Substitutions in a minibinder against a Luteibacter nuclear transport factor 2 family protein

The site on this target, a nuclear transport factor 2 family protein from Luteibacter, posed a mixed chemical problem. Aliphatic side chains on a helix lay near aromatic strand residues and loops bearing both positive and negative charges, so a 66-residue minibinder had to cover nonpolar surface while accommodating polar groups. All structures and outcomes described here were computed, with predicted complexes assessed at their interface, and none was measured.

Target sequence: MKLRNVFLSAAVFLGFAGMAHAATAEADALKTVNDFLQDITRRDKAAMLASAVPHMEILSARKSAEGGLRRLTIEQLVDLIAAQPPGKMVQTLHNPIVHVDNDLAVVWSPYTWTLDGHFSHCASESFNLLKLNGKWVMVSVVDTARDDEKTCSG

Starting binder sequence: DDDDDDDDEEYEEIRRFYSLLAPFIDEDELEFDLSDPDFIKENGNPDELRKYLQRLFRRNIFGADQ

The two are predicted to dock like this:
Amino acid sequence: MKLRNVFLSAAVFLGFAGMAHAATAEADALKTVNDFLQDITRRDKAAMLASAVPHMEILSARKSAEGGLRRLTIEQLVDLIAAQPPGKMVQTLHNPIVHVDNDLAVVWSPYTWTLDGHFSHCASESFNLLKLNGKWVMVSVVDTARDDEKTCSG
Amino acid sequence: DDDDDDDDEEYEEIRRFYSLLAPFIDEDELEFDLSDPDFIKENGNPDELRKYLQRLFRRNIFGADQ
């Protein structure tokens, strides 16, 4: 009854636990955004709404909008996405930048939007998130857009 | 016969898509009255109306063509 059972099991158990990839707050905030973009592609209304606070605004500068500012709520976006004719919508982020301080996260990225693999537009987007009750949720989104691939920054 | 049921559902989908877009569209940019169900049913092929609404969607929601 000697050294046989001293440390062998504990070291192996802790070693495997130590091999698990620790999720960072930055990775978790980025995952929230990437999951939302996948939910757009799936047209999953409930999942898209669950990623944001109620009535989250999505804001863009548009010359045709009143005062040059287009205001869109997450509810309006979800309904517009679901109403689209058949076609695979994909938003791809290009080298996103993530900043986190405590319960605040910002995910900024250039992106490309395609429909059935064909270029629709590109832009830059800023997703603003808060960690509420242990969960990252989007609280605002702002973007700009271009429709000329030559001007895309990604 | 097929016209009655399928057309009604297609035109209701088109009207619903337009109603979702309408807050973002300047009425002076509209080529025809998409809020009038009689006009849509009498004057529109559903596939062409969908394509038109998709162009309005990309322009006014995504800013394509700006």

Initially, the binder's first helix lay against the target's helix around Leu80, its third helix reached Leu80, Gln84 and Pro85, and the following loop met the target's Arg62, Trp113 and His121. Each step modified the current lead, at first the starting design, and was compared with it.

In step 1, the predicted verdict on R15E, L30P and K41R was essentially unchanged binding. None of these positions steadily touched the target before or after, which probably explained the tolerance. New contacts elsewhere, including binder Ile61 against target Leu72, brought no clear benefit, and the starting design was kept.

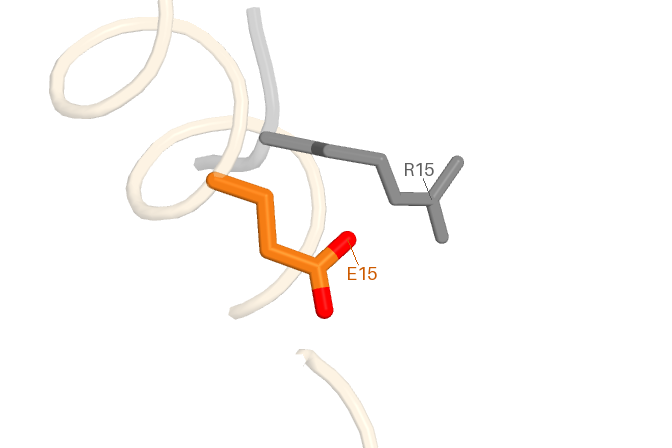
R15E, with no target residue near enough to draw; close-ups show old side chains in gray, new ones in orange and target residues in blue. Here and below, any dashes link polar atoms that lie close in one sampled model; the description keeps to bonds found in a majority of the models.

In step 2, introducing F62L raised the predicted affinity, and the variant became the current lead. Like phenylalanine, leucine rested against the target's Trp113 and His121 and hydrogen-bonded through its backbone to target Arg62. Binder Asn60 gained a backbone hydrogen bond to target Arg70, and binder Gly63 to target His121 and Arg146. The smaller nonpolar side chain may have let the loop settle more closely.

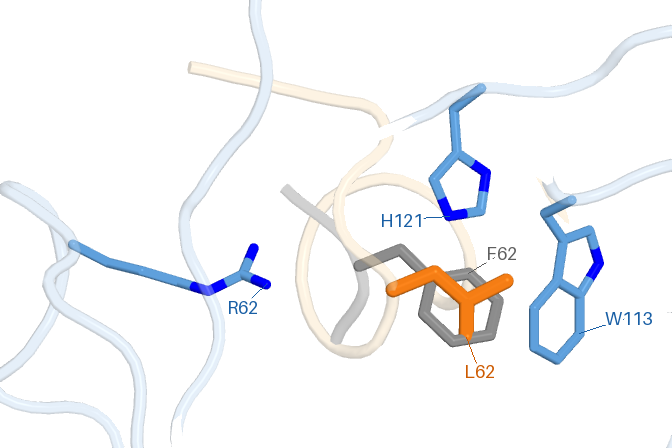
F62L with target Arg62, Trp113 and His121.

In step 3, following L21I, I61V and D65H, the binder was expected to bind far less tightly, and the set was dropped. Ile21 still met target Leu80, Val61 still met Leu72 and Leu80, and His65 only grazed the target. However, backbone hydrogen bonds shifted across binder residues 60 to 63, with Leu62 losing its bond to target Arg62 and Gly63 its bond to His121. Altered side-chain shapes may have disturbed the fit, but no single substitution could be blamed.

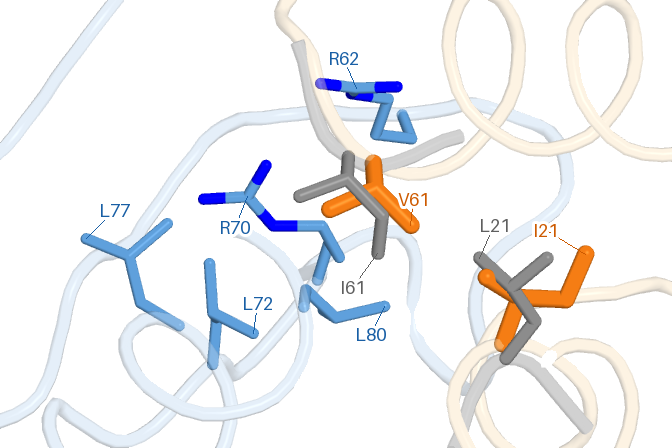
I61V and L21I with target Arg62, Arg70, Leu72, Leu77 and Leu80.

In step 4, the F17P variant was predicted to perform far worse than the current lead and was discarded. Phe17 had lain against the target's Ala83 and Gln84, whereas the variant could not be placed reliably. Proline lacks the amide hydrogen that a helix needs, so it probably distorted the binder's first helix.

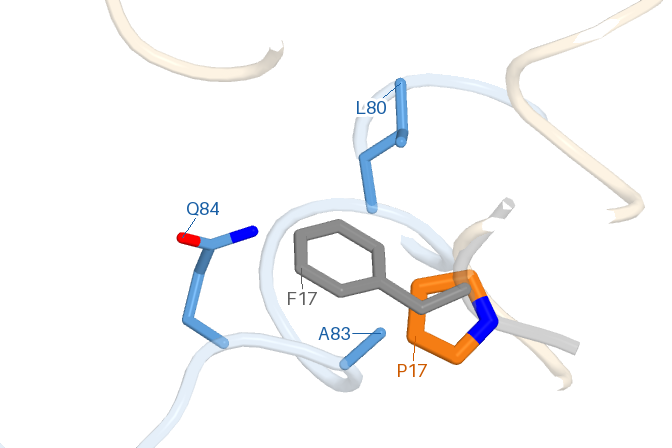
F17P, overlaid on the earlier design's pose, with target Leu80, Ala83 and Gln84.

In step 5, the computed effect of D65P on binding was favorable, and it was carried forward. Asp65 had only brushed the target's Arg62, Ala145 and Arg146, and in the starting design had sat near the like-charged target Asp147. Pro65 made nonpolar contact with Arg146 and Asp147, while binder Asn60 gained a backbone hydrogen bond to target Arg62 and binder Gln66 left Asp147. Removing a negative charge and stiffening the loop may both have helped.

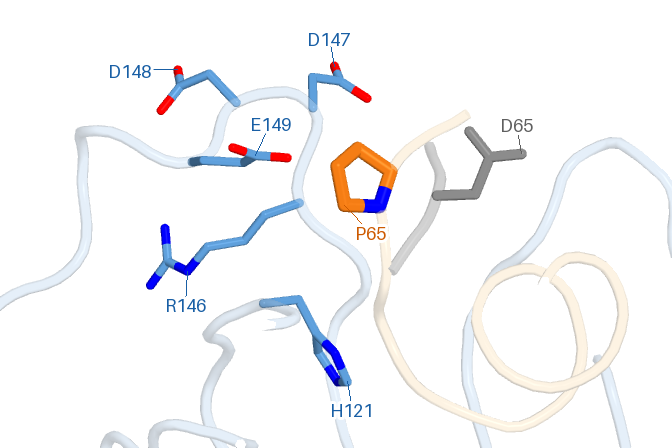
D65P with target His121, Arg146, Asp147, Asp148 and Glu149.

In step 6, the modelled verdict on R16K, L30K and R50M was little change in binding, so the current lead stood. Positions 16 and 30 made no steady target contact, and Met50 lay on target Pro85 as the arginine had. Binder Asp26 picked up target Ser64, while binder Gly63 lost its bond to Arg146.

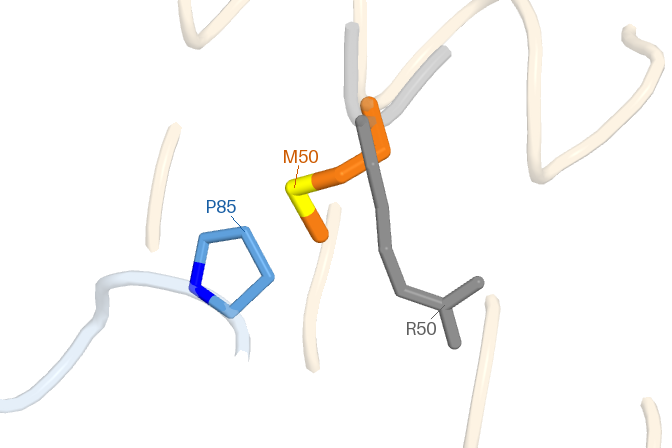
R50M with target Pro85.

In step 7, introducing E9A, R15F, F17L and R58E raised the predicted affinity, and all four were retained. Positions 9 and 15 stayed off the interface. Leu17 touched the target's Ala83 and Pro85, where phenylalanine had covered Leu80, Ala83 and Gln84. Arg58 had scarcely reached target Ser120, whereas Glu58 hydrogen-bonded to Ser120 and His121 and lay against the latter. Binder Phe57 and Pro65 gained target Ile81 and Asp148, respectively, and binder Gly63 exchanged its bond to His121 for one to Tyr111. A carboxylate suits hydroxyl and imidazole donors, but its contribution was not isolated.

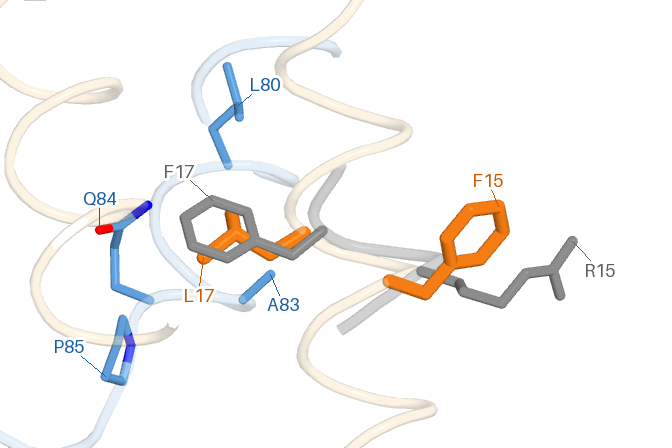
F17L and R15F with target Leu80, Ala83, Gln84 and Pro85.

In step 8, following I14V, D38E and R50M, the binder was expected to bind more tightly, and this variant became the current lead. Positions 14 and 38 lacked steady target contacts, and Met50 again replaced arginine on target Pro85. Binder Ile61 gained a backbone hydrogen bond to target Arg62, while binder Glu58 lost its hydrogen bond to His121. The contacts did not clearly explain the gain, especially as R50M had been part of a neutral set in step 6.

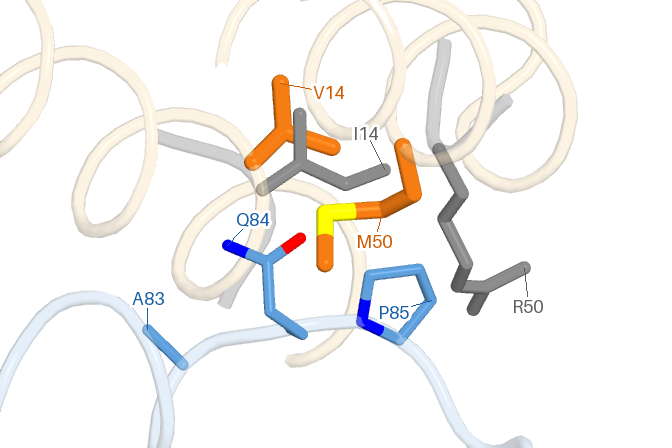
R50M and I14V with target Ala83, Gln84 and Pro85.

In step 9, the R16K variant was predicted to perform on par with the current lead and was not adopted. The substitution preserved a positive charge away from the interface. Binder Pro65 lost contact with target Arg146 at no evident cost.

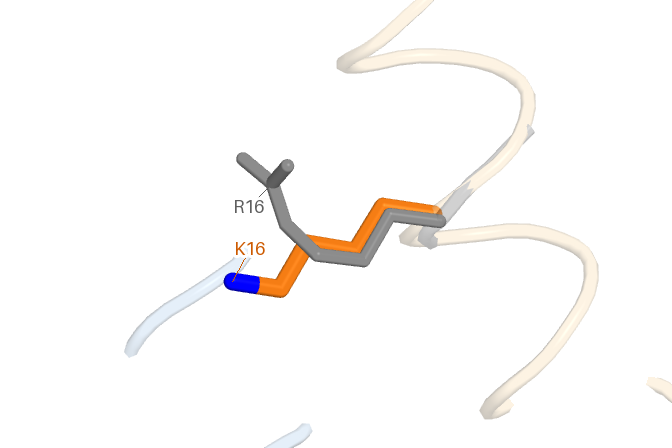
R16K, with no target residue near enough to draw.

In step 10, the computed effect of L21E on binding was strongly detrimental, and it was rejected. Leu21 had pressed against target Leu80, and with glutamate no dependable binding mode emerged. Burying a carboxylate against leucine costs hydration without supplying a polar partner, which likely accounted for the loss.

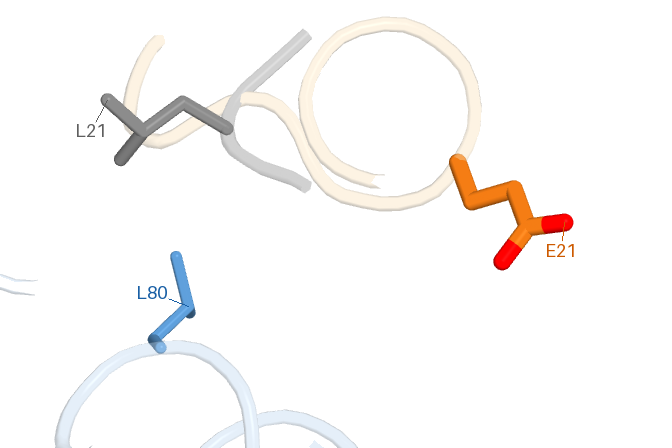
L21E, overlaid on the earlier design's pose, with target Leu80.

In step 11, the predicted verdict on F24L, R59Y and N60D was reduced binding, leaving the current lead in place. Phe24 had spanned the target's Arg70, Leu72 and Gln76, but leucine reached only Leu72. Tyr59 lacked the backbone hydrogen bond that Arg59 had made to target Arg62, while Asp60 kept those of Asn60. Binder Gln54 and Glu58 also lost packing against target Leu115 and His121, respectively. Reduced coverage was a plausible cause, though the substitutions were not separated.

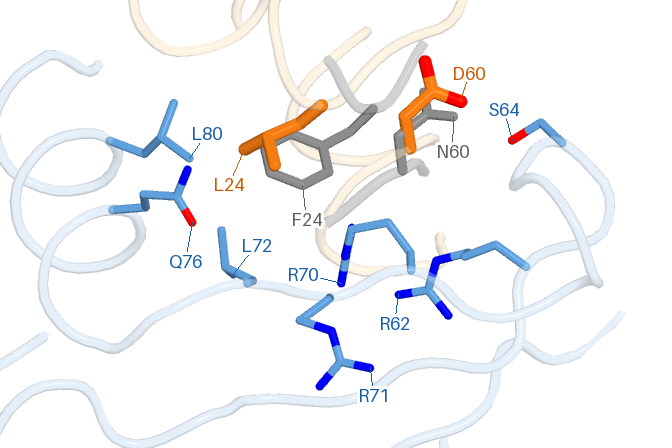
F24L and N60D with target Arg62, Arg70, Leu72, Gln76 and Leu80.

In step 12, introducing Q54W sharply lowered the predicted affinity, and it was not kept. Gln54 had fitted against the target's Pro85 and Leu115. Tryptophan kept Leu115 and reached Gln84 and Met89 but left Pro85, and binder Glu58 no longer rested on target His121. The bulky indole may have pushed the third helix out of position.

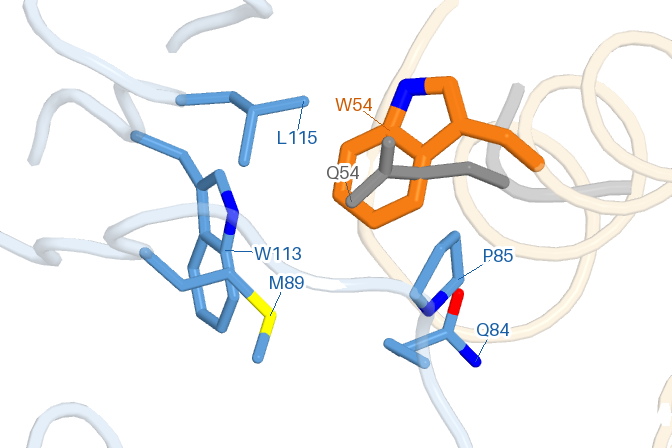
Q54W with target Gln84, Pro85, Met89, Trp113 and Leu115.

In step 13, following M50Q, Q54I and I61K, the binder was expected to bind far less tightly, and the variant was set aside. No convincing pose remained to compare with the earlier contacts of Met50 and Gln54 around target Pro85, or of Ile61 with target Leu72 and Leu80. Placing a charged lysine against these leucines was a likely liability, although the other substitutions could have contributed.

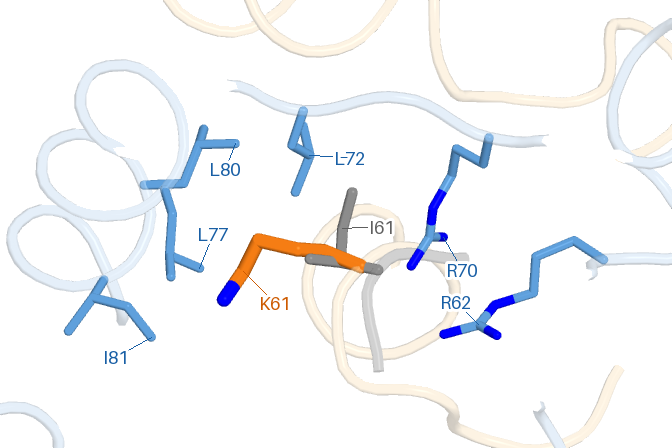
I61K with target Arg62, Arg70, Leu72, Leu77, Leu80 and Ile81.

In step 14, the K41R variant was predicted to perform about as well as the current lead, which was retained. Neither basic side chain, on the binder's second helix, steadily contacted the target. Binder Pro65 again lost target Arg146 without apparent penalty.

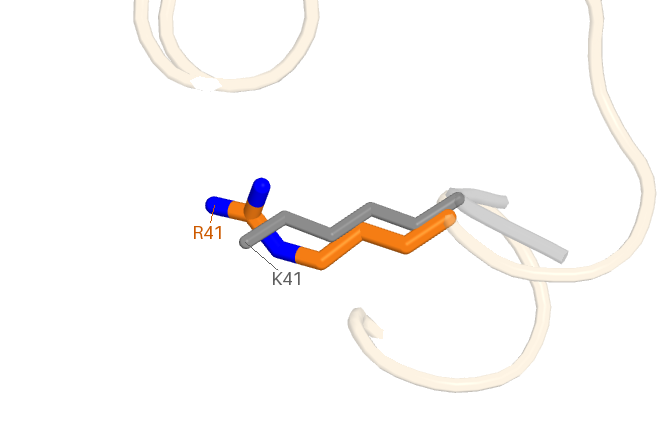
K41R, with no target residue near enough to draw.

In step 15, the computed effect of L17F, Q54Y and L62N on binding was strongly detrimental, and none was carried forward. Phe17 regained the target's Leu80 and Gln84, Tyr54 added Gln84 and a hydrogen bond to Trp113, and Asn62 kept leucine's partners. Binder Glu58 gained hydrogen bonds but lost its packing on target His121, while binder Gly63 and Pro65 lost their contacts with Tyr111 and Asp148, respectively. Since earlier leads had accommodated Phe17, crowding at position 54 or polarity at position 62 seemed likelier causes.

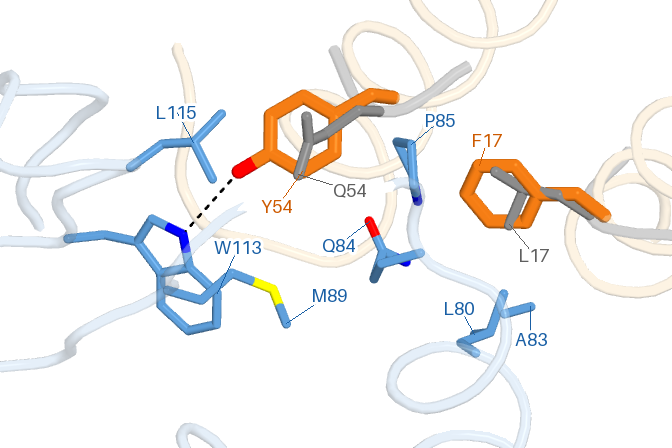
Q54Y and L17F with target Leu80, Ala83, Gln84, Pro85, Trp113 and Leu115.

In step 16, the modelled verdict on F24E, M50R and R55T was greatly reduced binding, and the variant was dropped. Glu24 touched the target's Arg70 and Leu72 but lost Gln76 and formed no salt bridge. Arg50 still lay on target Pro85, and position 55 remained out of steady contact. Binder Arg59 and Gly63 lost backbone hydrogen bonds to target Arg62 and Tyr111, respectively. As in step 11, losing the aromatic ring may have mattered, but this was not tested alone.

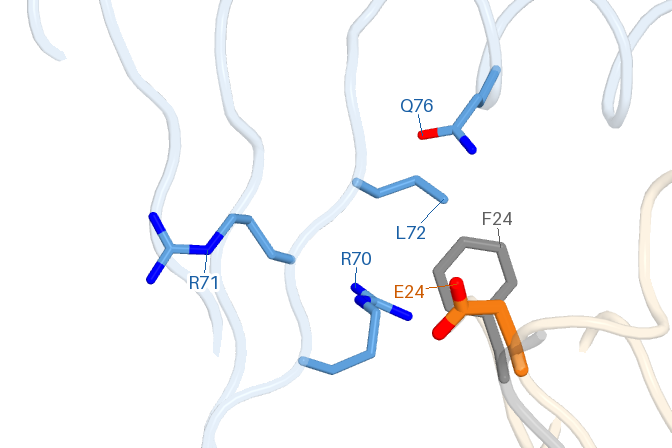
F24E with target Arg70, Arg71, Leu72 and Gln76.

The best design overall came from step 8 and carried E9A, I14V, R15F, F17L, D38E, R50M, R58E, F62L and D65P. It was predicted to bind far better than the starting design, with a confidently modelled interface.

Final binder sequence: DDDDDDDDAEYEEVFRLYSLLAPFIDEDELEFDLSDPEFIKENGNPDELMKYLQRLFERNILGAPQ

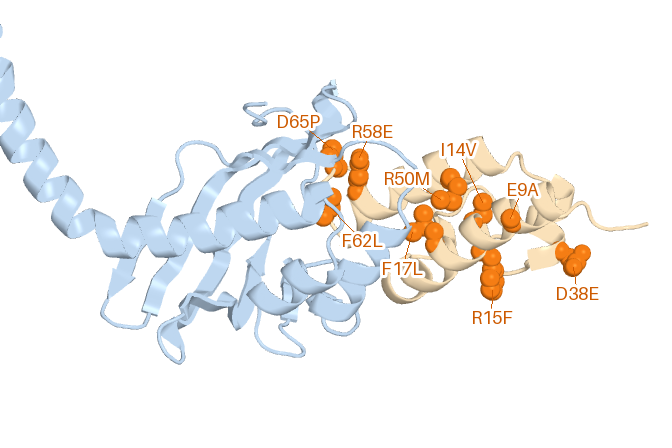
The final complex, with the target in pale blue, the binder in pale orange and side chains differing from the start as orange spheres.

The predictions favored nonpolar coverage of the target's Leu80 and its surroundings by binder Leu20, Leu21, Phe57 and Ile61, with Leu17 on target Ala83 and Phe24 across target Arg70, Leu72 and Gln76. Along the third helix, the preferred design placed Met50 and a moderately sized Gln54 beside target Pro85, and Glu58 beside target Ser120 and His121. Binder residues 59 to 63 supplied backbone hydrogen bonds to the target's Arg62, Arg70, Tyr111 and Arg146. The clearest individual preferences were for leucine over phenylalanine at binder position 62, against target Trp113 and His121, and for proline over aspartate at position 65, beside the target's acidic loop.

The predictions disfavored proline at helical binder position 17, a carboxylate at 21 and tryptophan at 54. Less certainly, because the substitutions came in groups, they argued against tyrosine at 54, a charge at 61, a polar residue at 62 and loss of the aromatic ring at 24. Substitutions confined to positions away from the interface made little predicted difference.